Target, a putative bacterial pre-16S rRNA nuclease: MRLMGLDVGDKRIGVALSDEGAIIATPKETLERRGNRKDIAHLLELARIEDVAEILVGMPLSLDGSEGPQAKKIGRFIEALREATELTVTTWDERFTTVGAERALLEADMSRAKRKQTIDKVAAALILQGYLDSRST

Starting design, a minibinder of 80 residues: SIGVQRKKDLLMSIRVGYNIALIMAEETKDPEVKAKLEALMDELYDLAKASTKIDPNDTAALDRGFERFSEIMAKVKALQ

Structure prediction before any mutation:
């Protein structure tokens, strides 16, 4: 049984999956947004194919814990998602996801532009990984 | 505690390193490079699994984990 992590943006949704051992989360795809209904249908079919047991959605809270406009949009997405599935849908505070990323990118000697591109590709995986780690500690 | 934070940092570093190698393996057109990257991914997975078991107060084990991580990432960098 695997977990799915979502990084919901205005134009794209980053999708990550955990391995069955829950050791590492990896990026699975980047979905171009076509509206909540179509996006959710796609994500739930992927979840069925990959034997997903739980869906995690990153929540971009302000540093004081308050919800801004983006968090409210994501809240509406989550409501629609919960209405469409019996799977557990969990929200996760994504404020603390970046420190290890910087070390790994520096060790790989990446340019600044490549570092940003790589972080964008793995953002959903980092969010999911943070949640997985919080359950183990 | 400093040890708990160091362990979290080590684990996240390894996982990001794994995903860097994965992205490179998916982008390369050279099957020999792809195979080498996949072997390094296996090493990073094993290091992540072993590192979850490190006692946060065991400074030497954390140091060895970071050293091993850096060794693996040097090989990943060499395949760019």
């Amino acid at each position: 049984m695997r977990l799915m992590g979502l990084d919901v943006g205005d134009k794209r949704i980053g999708v990550a999956l955990s391995d069955e051992g829950a050791i590492i989360a990896t990026p699975k795809e980047t979905l171009e947004r076509r509206g909540n209904r179509k996006d959710i249908a796609h994500l739930l079919e992927l979840a069925r194919i990959e034997d997903v047991a739980e869906i995690l959605v990153g929540m971009p809270l302000s540093l004081d814990g308050s919800e801004g406009p983006q968090a409210k949009k994501i809240g509406r997405f989550i409501e629609a998602l919960r209405e469409a599935t019996e799977l557990t849908v969990t929200t996760w505070d994504e404020r603390f996801t970046t420190v290890g990323a910087e070390r790994a990118l520096l060790e790989a000697d990446m340019s600044r532009a490549k570092r940003k591109q790589t972080i964008d590709k793995v953002a959903a995986a980092l969010i999911l990984q943070g949640y997985l780690d919080s359950r183990s500690t | 505690s400093i040890g708990v934070q160091r362990k979290k940092d080590l684990l996240m570093s390894i996982r990001v390193g794994y995903n860097i190698a994965l992205i490179m393996a998916e982008e390369t057109k050279d099957p020999e490079v792809k195979a080498k990257l996949e072997a390094l991914m296996d090493e990073l997975y094993d290091l992540a699994k072993a590192s979850t078991k490190i006692d946060p107060n065991d400074t030497a084990a954390l140091d060895r984990g970071f050293e091993r991580f850096s060794e693996i990432m040097a090989k990943v960098k060499a395949l760019q």

The site is a largely helical face of the target, running from V99 to M110 and from K121 to D133, beside a loop and strand spanning D19 to T26. The binder lays helix 1 across it, with helix 2 near target I23 and I24, and helix 3 along target R103 to D109.

All structures and binding outcomes here are computed predictions, not experimental measurements. Each design is made by editing the binder that is best so far, called the template, and is compared with it.

## Design 1: D42P and A48G

Together, D42P and A48G in helix 2 are predicted to strengthen binding. Position 42 has no lasting target contact in either form, and G48 gives up alanine's faint touch on target I23 and I24. Elsewhere, binder S13 gains a hydrogen bond to the backbone of target G100, while R15 loses one to that of target I23. A small shift in pose may be responsible, but neither edit can be credited alone. This design becomes the template.

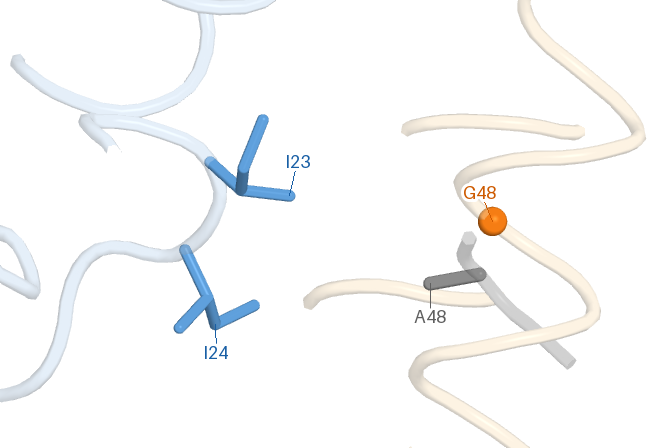
A48G beside target I23 and I24, with the old side chain gray, the new one orange and target residues blue. In every panel, a dashed line is a polar contact in that particular model; the text follows the consensus of the predictions, so the two can differ.

## Design 2: L44F

L44F leaves predicted affinity about the same. Neither side chain at this helix 2 position keeps contact with the target, so the ring probably has nothing to add to the interface. The template stays.

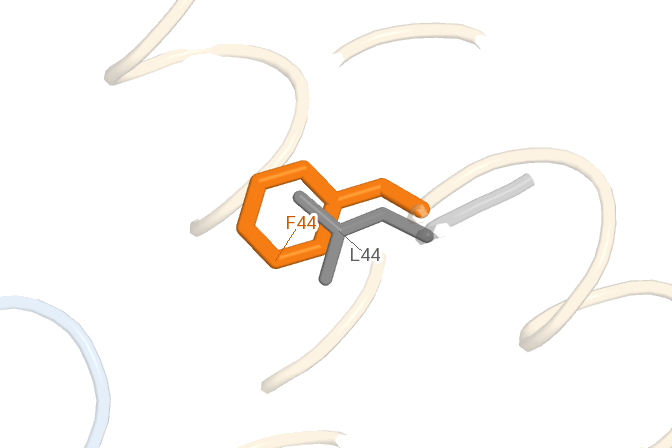
L44F, with no target residue near enough to draw.

## Design 3: K77Y

K77Y, in helix 3, is expected to hurt. Lysine forms a salt bridge with target D109, whereas tyrosine rests against target A108 instead. Helix 1 contacts also rearrange, with binder V16 leaving target A104. The lost charge pair may contribute, and lysine is retained.

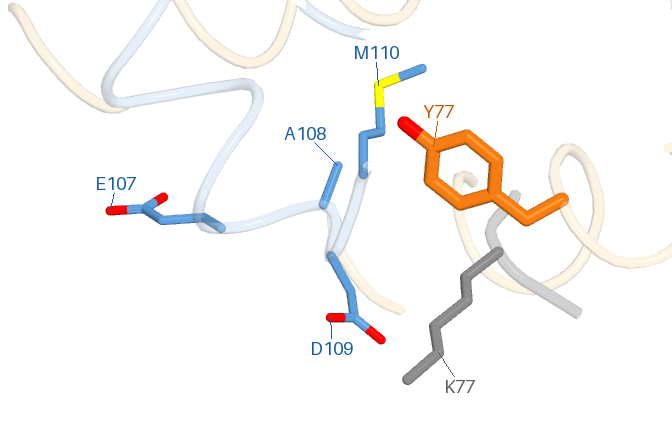
K77Y near target E107, A108, D109 and M110.

## Design 4: V16W

V16W is predicted to destabilize the complex severely. Valine, in the middle of helix 1, sits against target A101, A104 and L126. Tryptophan reaches further, to target I119 and V122, but binder I20 loses target A108 and binder F69 loses target E107. The large ring seems to pry its neighbors away, so it is not kept.

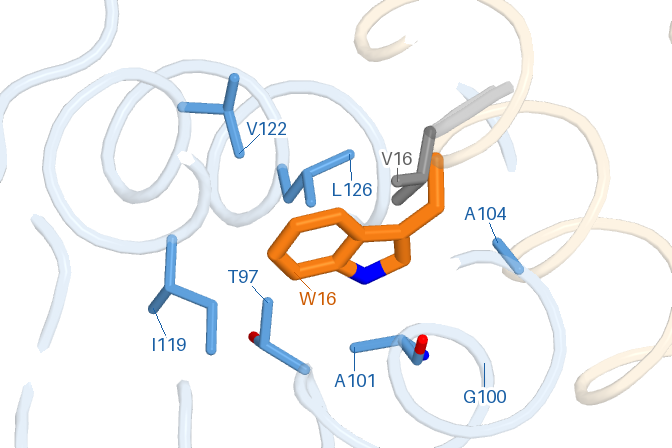
V16W among target T97, G100, A101, A104, I119, V122 and L126.

## Design 5: L22V and F66G

With L22V in helix 1 and F66G in helix 3, predicted binding scarcely changes. Valine no longer reaches target T26, and glycine replaces the ring's packing on target R103 with a hydrogen bond from its own backbone. The salt bridge from binder K77 to target D109 also disappears. These contacts may be dispensable, or gains may offset losses. The template is unchanged.

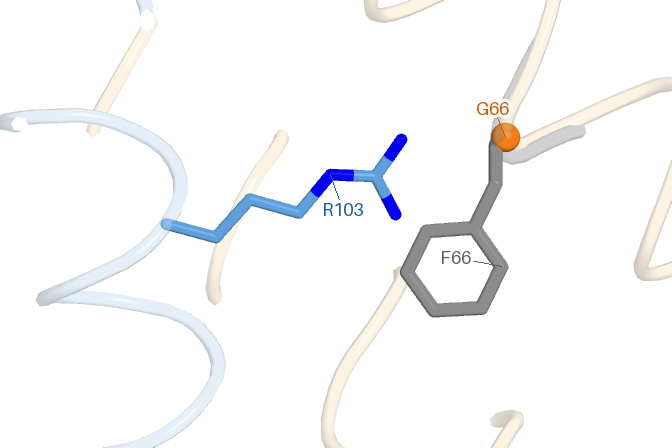
F66G beside target R103.

## Design 6: S70P

S70P is expected neither to help nor to hurt. Serine hydrogen-bonds to target E107, which proline only grazes. That bond from helix 3 appears to be worth little, perhaps because water can satisfy the glutamate equally well. The edit is set aside.

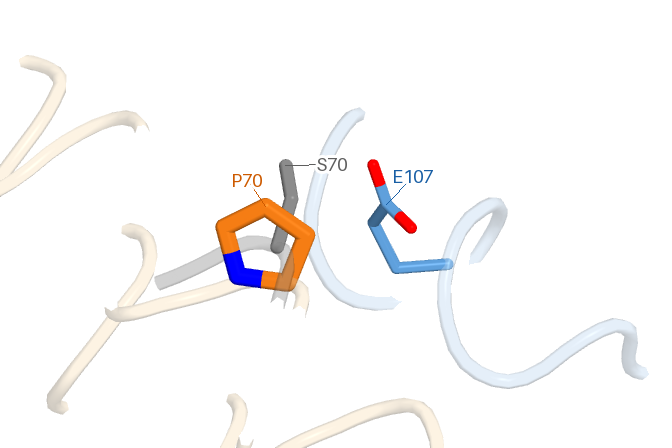
S70P next to target E107.

## Design 7: Y18K and E27K

Predicted affinity is far lower with Y18K and E27K, both in helix 1, and no reliable bound arrangement emerges. In the template, Y18 covers target I24 and T26, and E27 forms salt bridges with target K114 and K121. Lost aromatic packing and repulsion between lysines are both plausible causes, and this pair cannot separate them. Both edits are dropped.

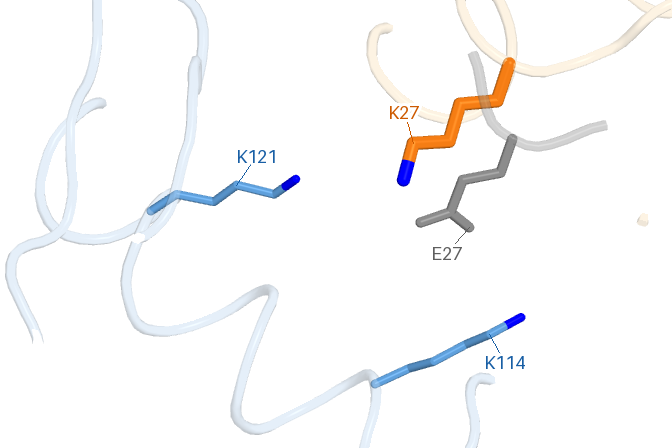
E27K with target K114 and K121.

## Design 8: E27D

E27D makes no appreciable difference to predicted binding. The shorter aspartate keeps the salt bridge to target K121 but loses the one to K114. A negative charge here seems to matter more than its reach. The template keeps glutamate.

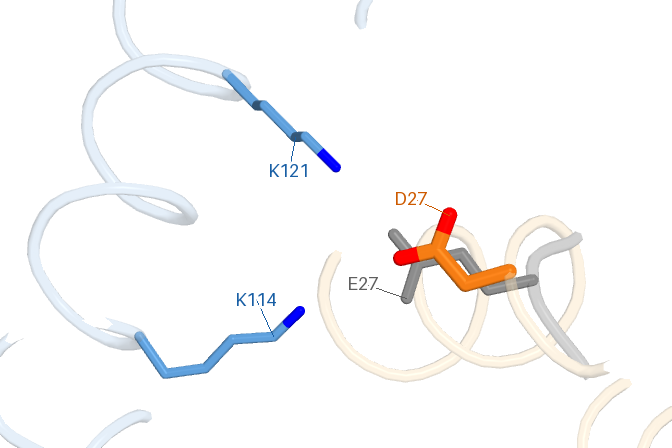
E27D with target K114 and K121.

## Design 9: Y45F

The modelled complex is about as stable with Y45F as without it. Both rings pack from helix 2 against target I23 and I24, suggesting that the hydrophobic ring does the work and the hydroxyl is optional. Tyrosine remains.

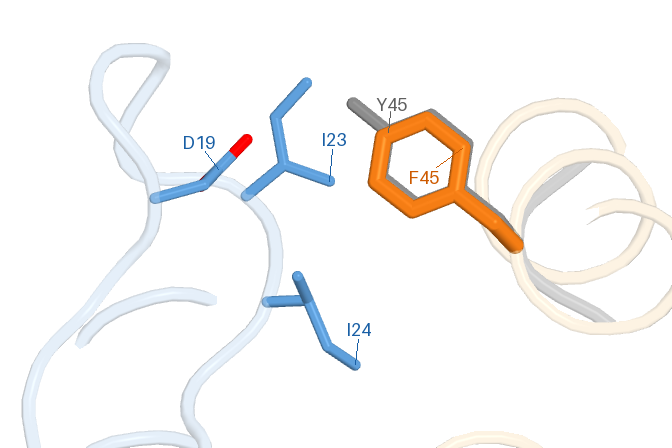
Y45F near target D19, I23 and I24.

## Design 10: S13A and R15Q

S13A and R15Q, both in helix 1, are jointly predicted to stabilize the complex. Alanine packs on target G100, where serine made a backbone hydrogen bond. Glutamine gives up arginine's salt bridge to target D133 and hydrogen-bonds to the backbone of target A25 and A125. Binder K7 and K8 now engage target S136 and T137. Smaller side chains may let the helix settle more closely, though each edit's share is unknown. Both enter the template.

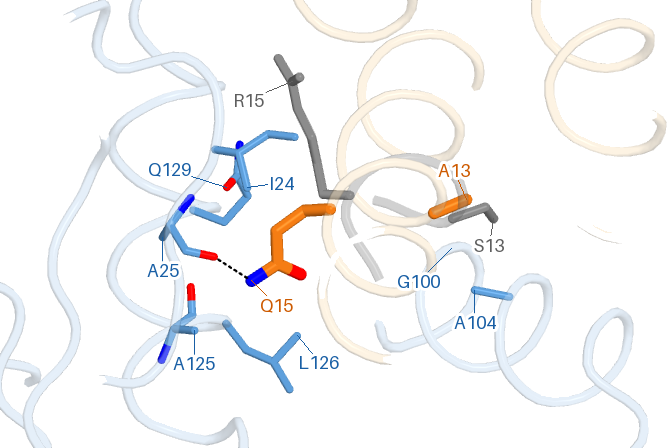
R15Q and S13A among target I24, A25, G100, A104, A125, L126 and Q129.

## Design 11: T52K and K77E

The pair T52K and K77E is expected to hurt badly, and the binder's placement becomes uncertain. In the template, T52 of helix 2 only brushes target I23 and S136, while K77 lies against target A108 and D109. Glutamate could repel D109, consistent with the predicted cost of tyrosine at 77, but the long lysine at 52 may also interfere. Neither is kept.

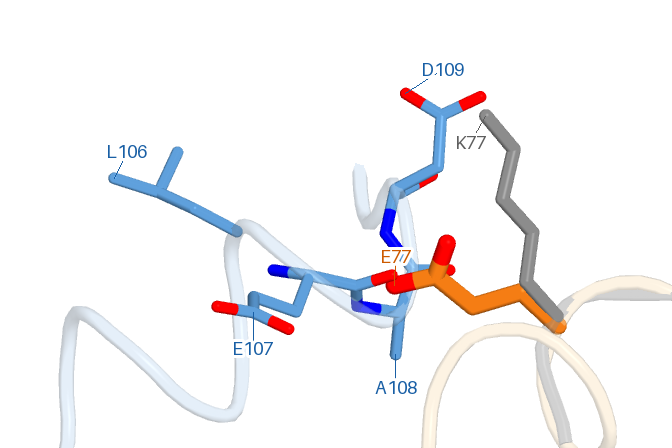
K77E laid onto the earlier design's pose, near target L106, E107, A108 and D109.

## Design 12: M12H and F66W

Combining M12H with F66W is predicted to weaken binding greatly, leaving no dependable pose. The template's flexible M12 fits against target G100, A101 and Q129, and its F66 lies on target R103. A rigid, polar histidine may fit poorly at 12, or tryptophan may be too bulky at a position that tolerated glycine. The template stands.

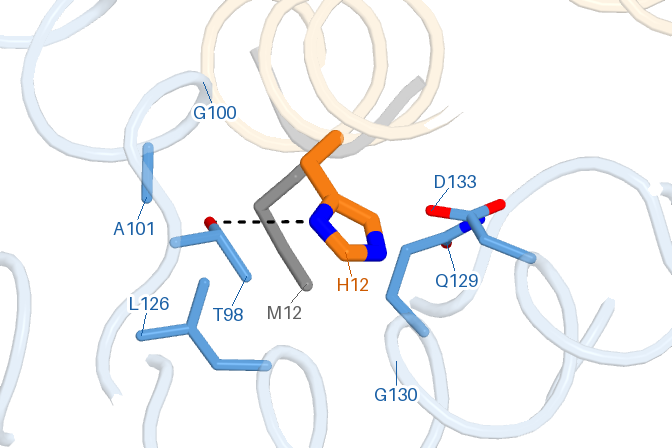
M12H among target T98, G100, A101, L126, Q129, G130 and D133.

## Design 13: A13V and K49H

A13V with K49H gives a much lower predicted affinity. Position 49, in helix 2, touches target I23 either way. Valine at 13, however, contacts target A104 instead of G100, and binder M12 loses target G100 and A101. The branched side chain probably lifts helix 1 where serine and alanine fit, although histidine may share the blame. Both edits are discarded.

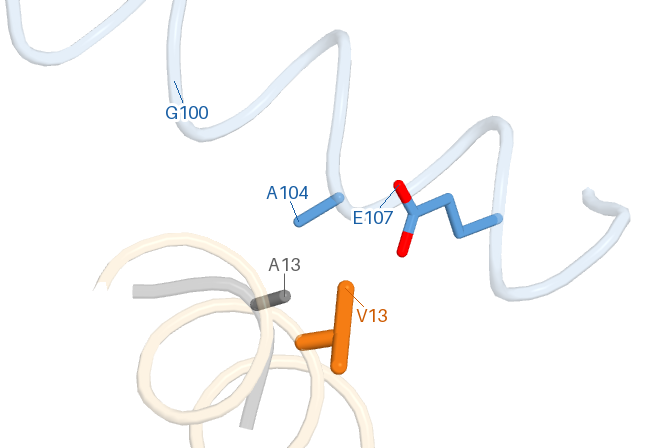
A13V near target G100, A104 and E107.

## Design 14: L11N and M12Q

L11N and M12Q, neighbors in helix 1, are predicted to destabilize the complex. Asparagine touches target D133 as leucine did, and glutamine adds hydrogen bonds to the backbone of target T97, G100 and A101. Yet binder K7 and K8 let go of target T137. The new bonds may not repay the cost of stripping water from polar groups, so the nonpolar pair stays.

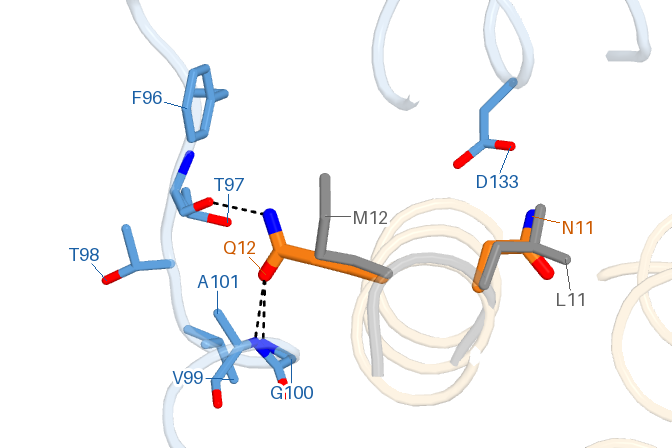
M12Q and L11N near target F96, T97, T98, V99, G100, A101 and D133.

## Design 15: Q15A

Q15A is expected to help. Alanine forfeits the hydrogen bonds to the backbone of target A25 and A125 but still packs on target Q129. The backbone of binder M12 gains a hydrogen bond to target D133, and binder T52 settles against target S136. This single edit suggests that a close approach is worth more here than a long polar side chain. It is carried into the template.

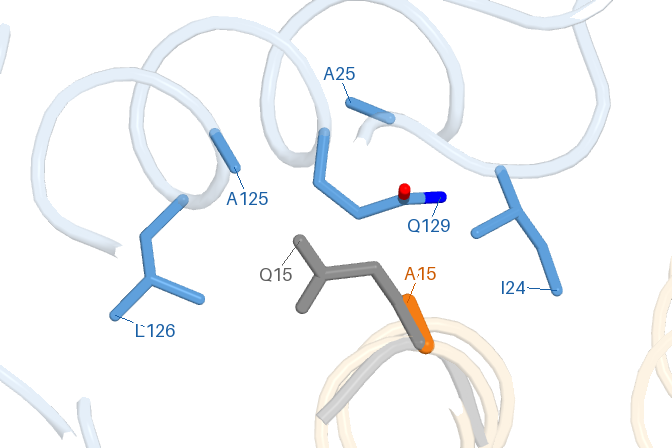
Q15A among target I24, A25, A125, L126 and Q129.

## Design 16: D9A and L11V

Predicted affinity is lower with D9A and L11V, early in helix 1. Aspartate packs on target V99, whereas alanine hardly reaches target G100. Valine still touches target D133, but the bond from the backbone of binder M12 to that residue is lost. Trimming here may remove useful packing, and valine is also less suited to a helix than leucine. Neither edit is adopted.

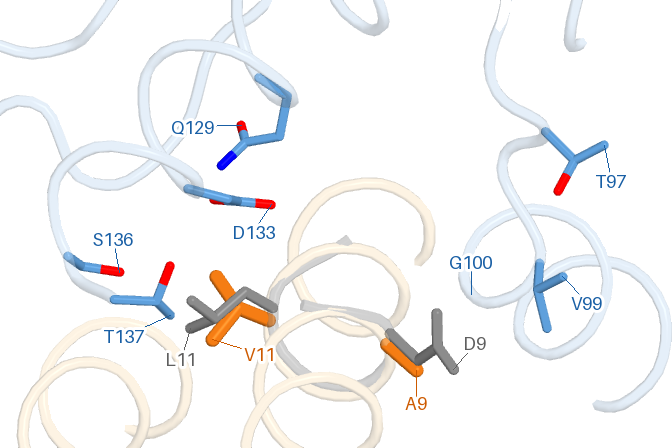
L11V and D9A near target T97, V99, G100, Q129, D133, S136 and T137.

## The final design and the target's preferences

The best binder is design 15, carrying S13A, R15A, D42P and A48G. Its predicted binding is far stronger than that of the starting design, and its interface is modelled with confidence.

Final sequence: SIGVQRKKDLLMAIAVGYNIALIMAEETKDPEVKAKLEALMPELYDLGKASTKIDPNDTAALDRGFERFSEIMAKVKALQ

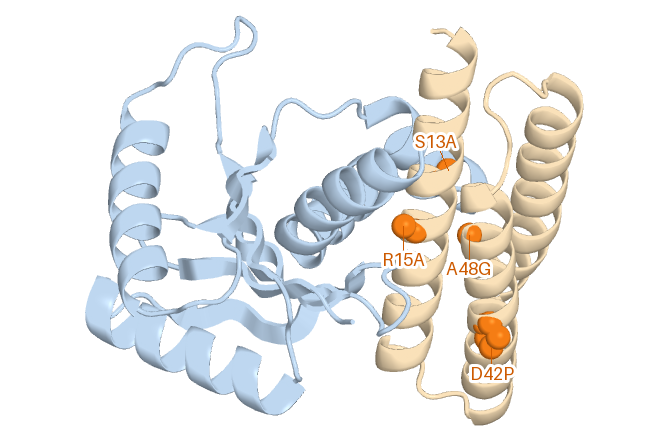
The whole final complex, with the target pale blue, the binder pale orange and side chains that differ from the start as orange spheres.

The predictions favor a helix 1 that lies close to the target, with small side chains at binder positions 13 and 15, facing target G100 and Q129. Around them, moderately sized nonpolar residues, L11, M12 and V16, appear to suit the surface. The evidence is most direct for 15 and 16, which were edited alone. Binder I20, against target A104 and L105, and N19, bonded to the backbone of target A25, also line the interface but were never varied.

Toward the edges, the predictions favor keeping Y18 and an aromatic ring at 45 against target I24, an acidic residue at 27 opposite target K121, and lysine at 77 near target D109, although that salt bridge comes and goes. Binder positions 22, 44, 66 and 70 tolerate some change. The predictions argue against a bulky ring at 16 and, less certainly because those edits came in pairs, against branching at 13, polar replacements at 11 and 12, trimming at 9 and 11, and charge reversal at 27 or 77. Close fit appears to count for more on this target than additional hydrogen bonds.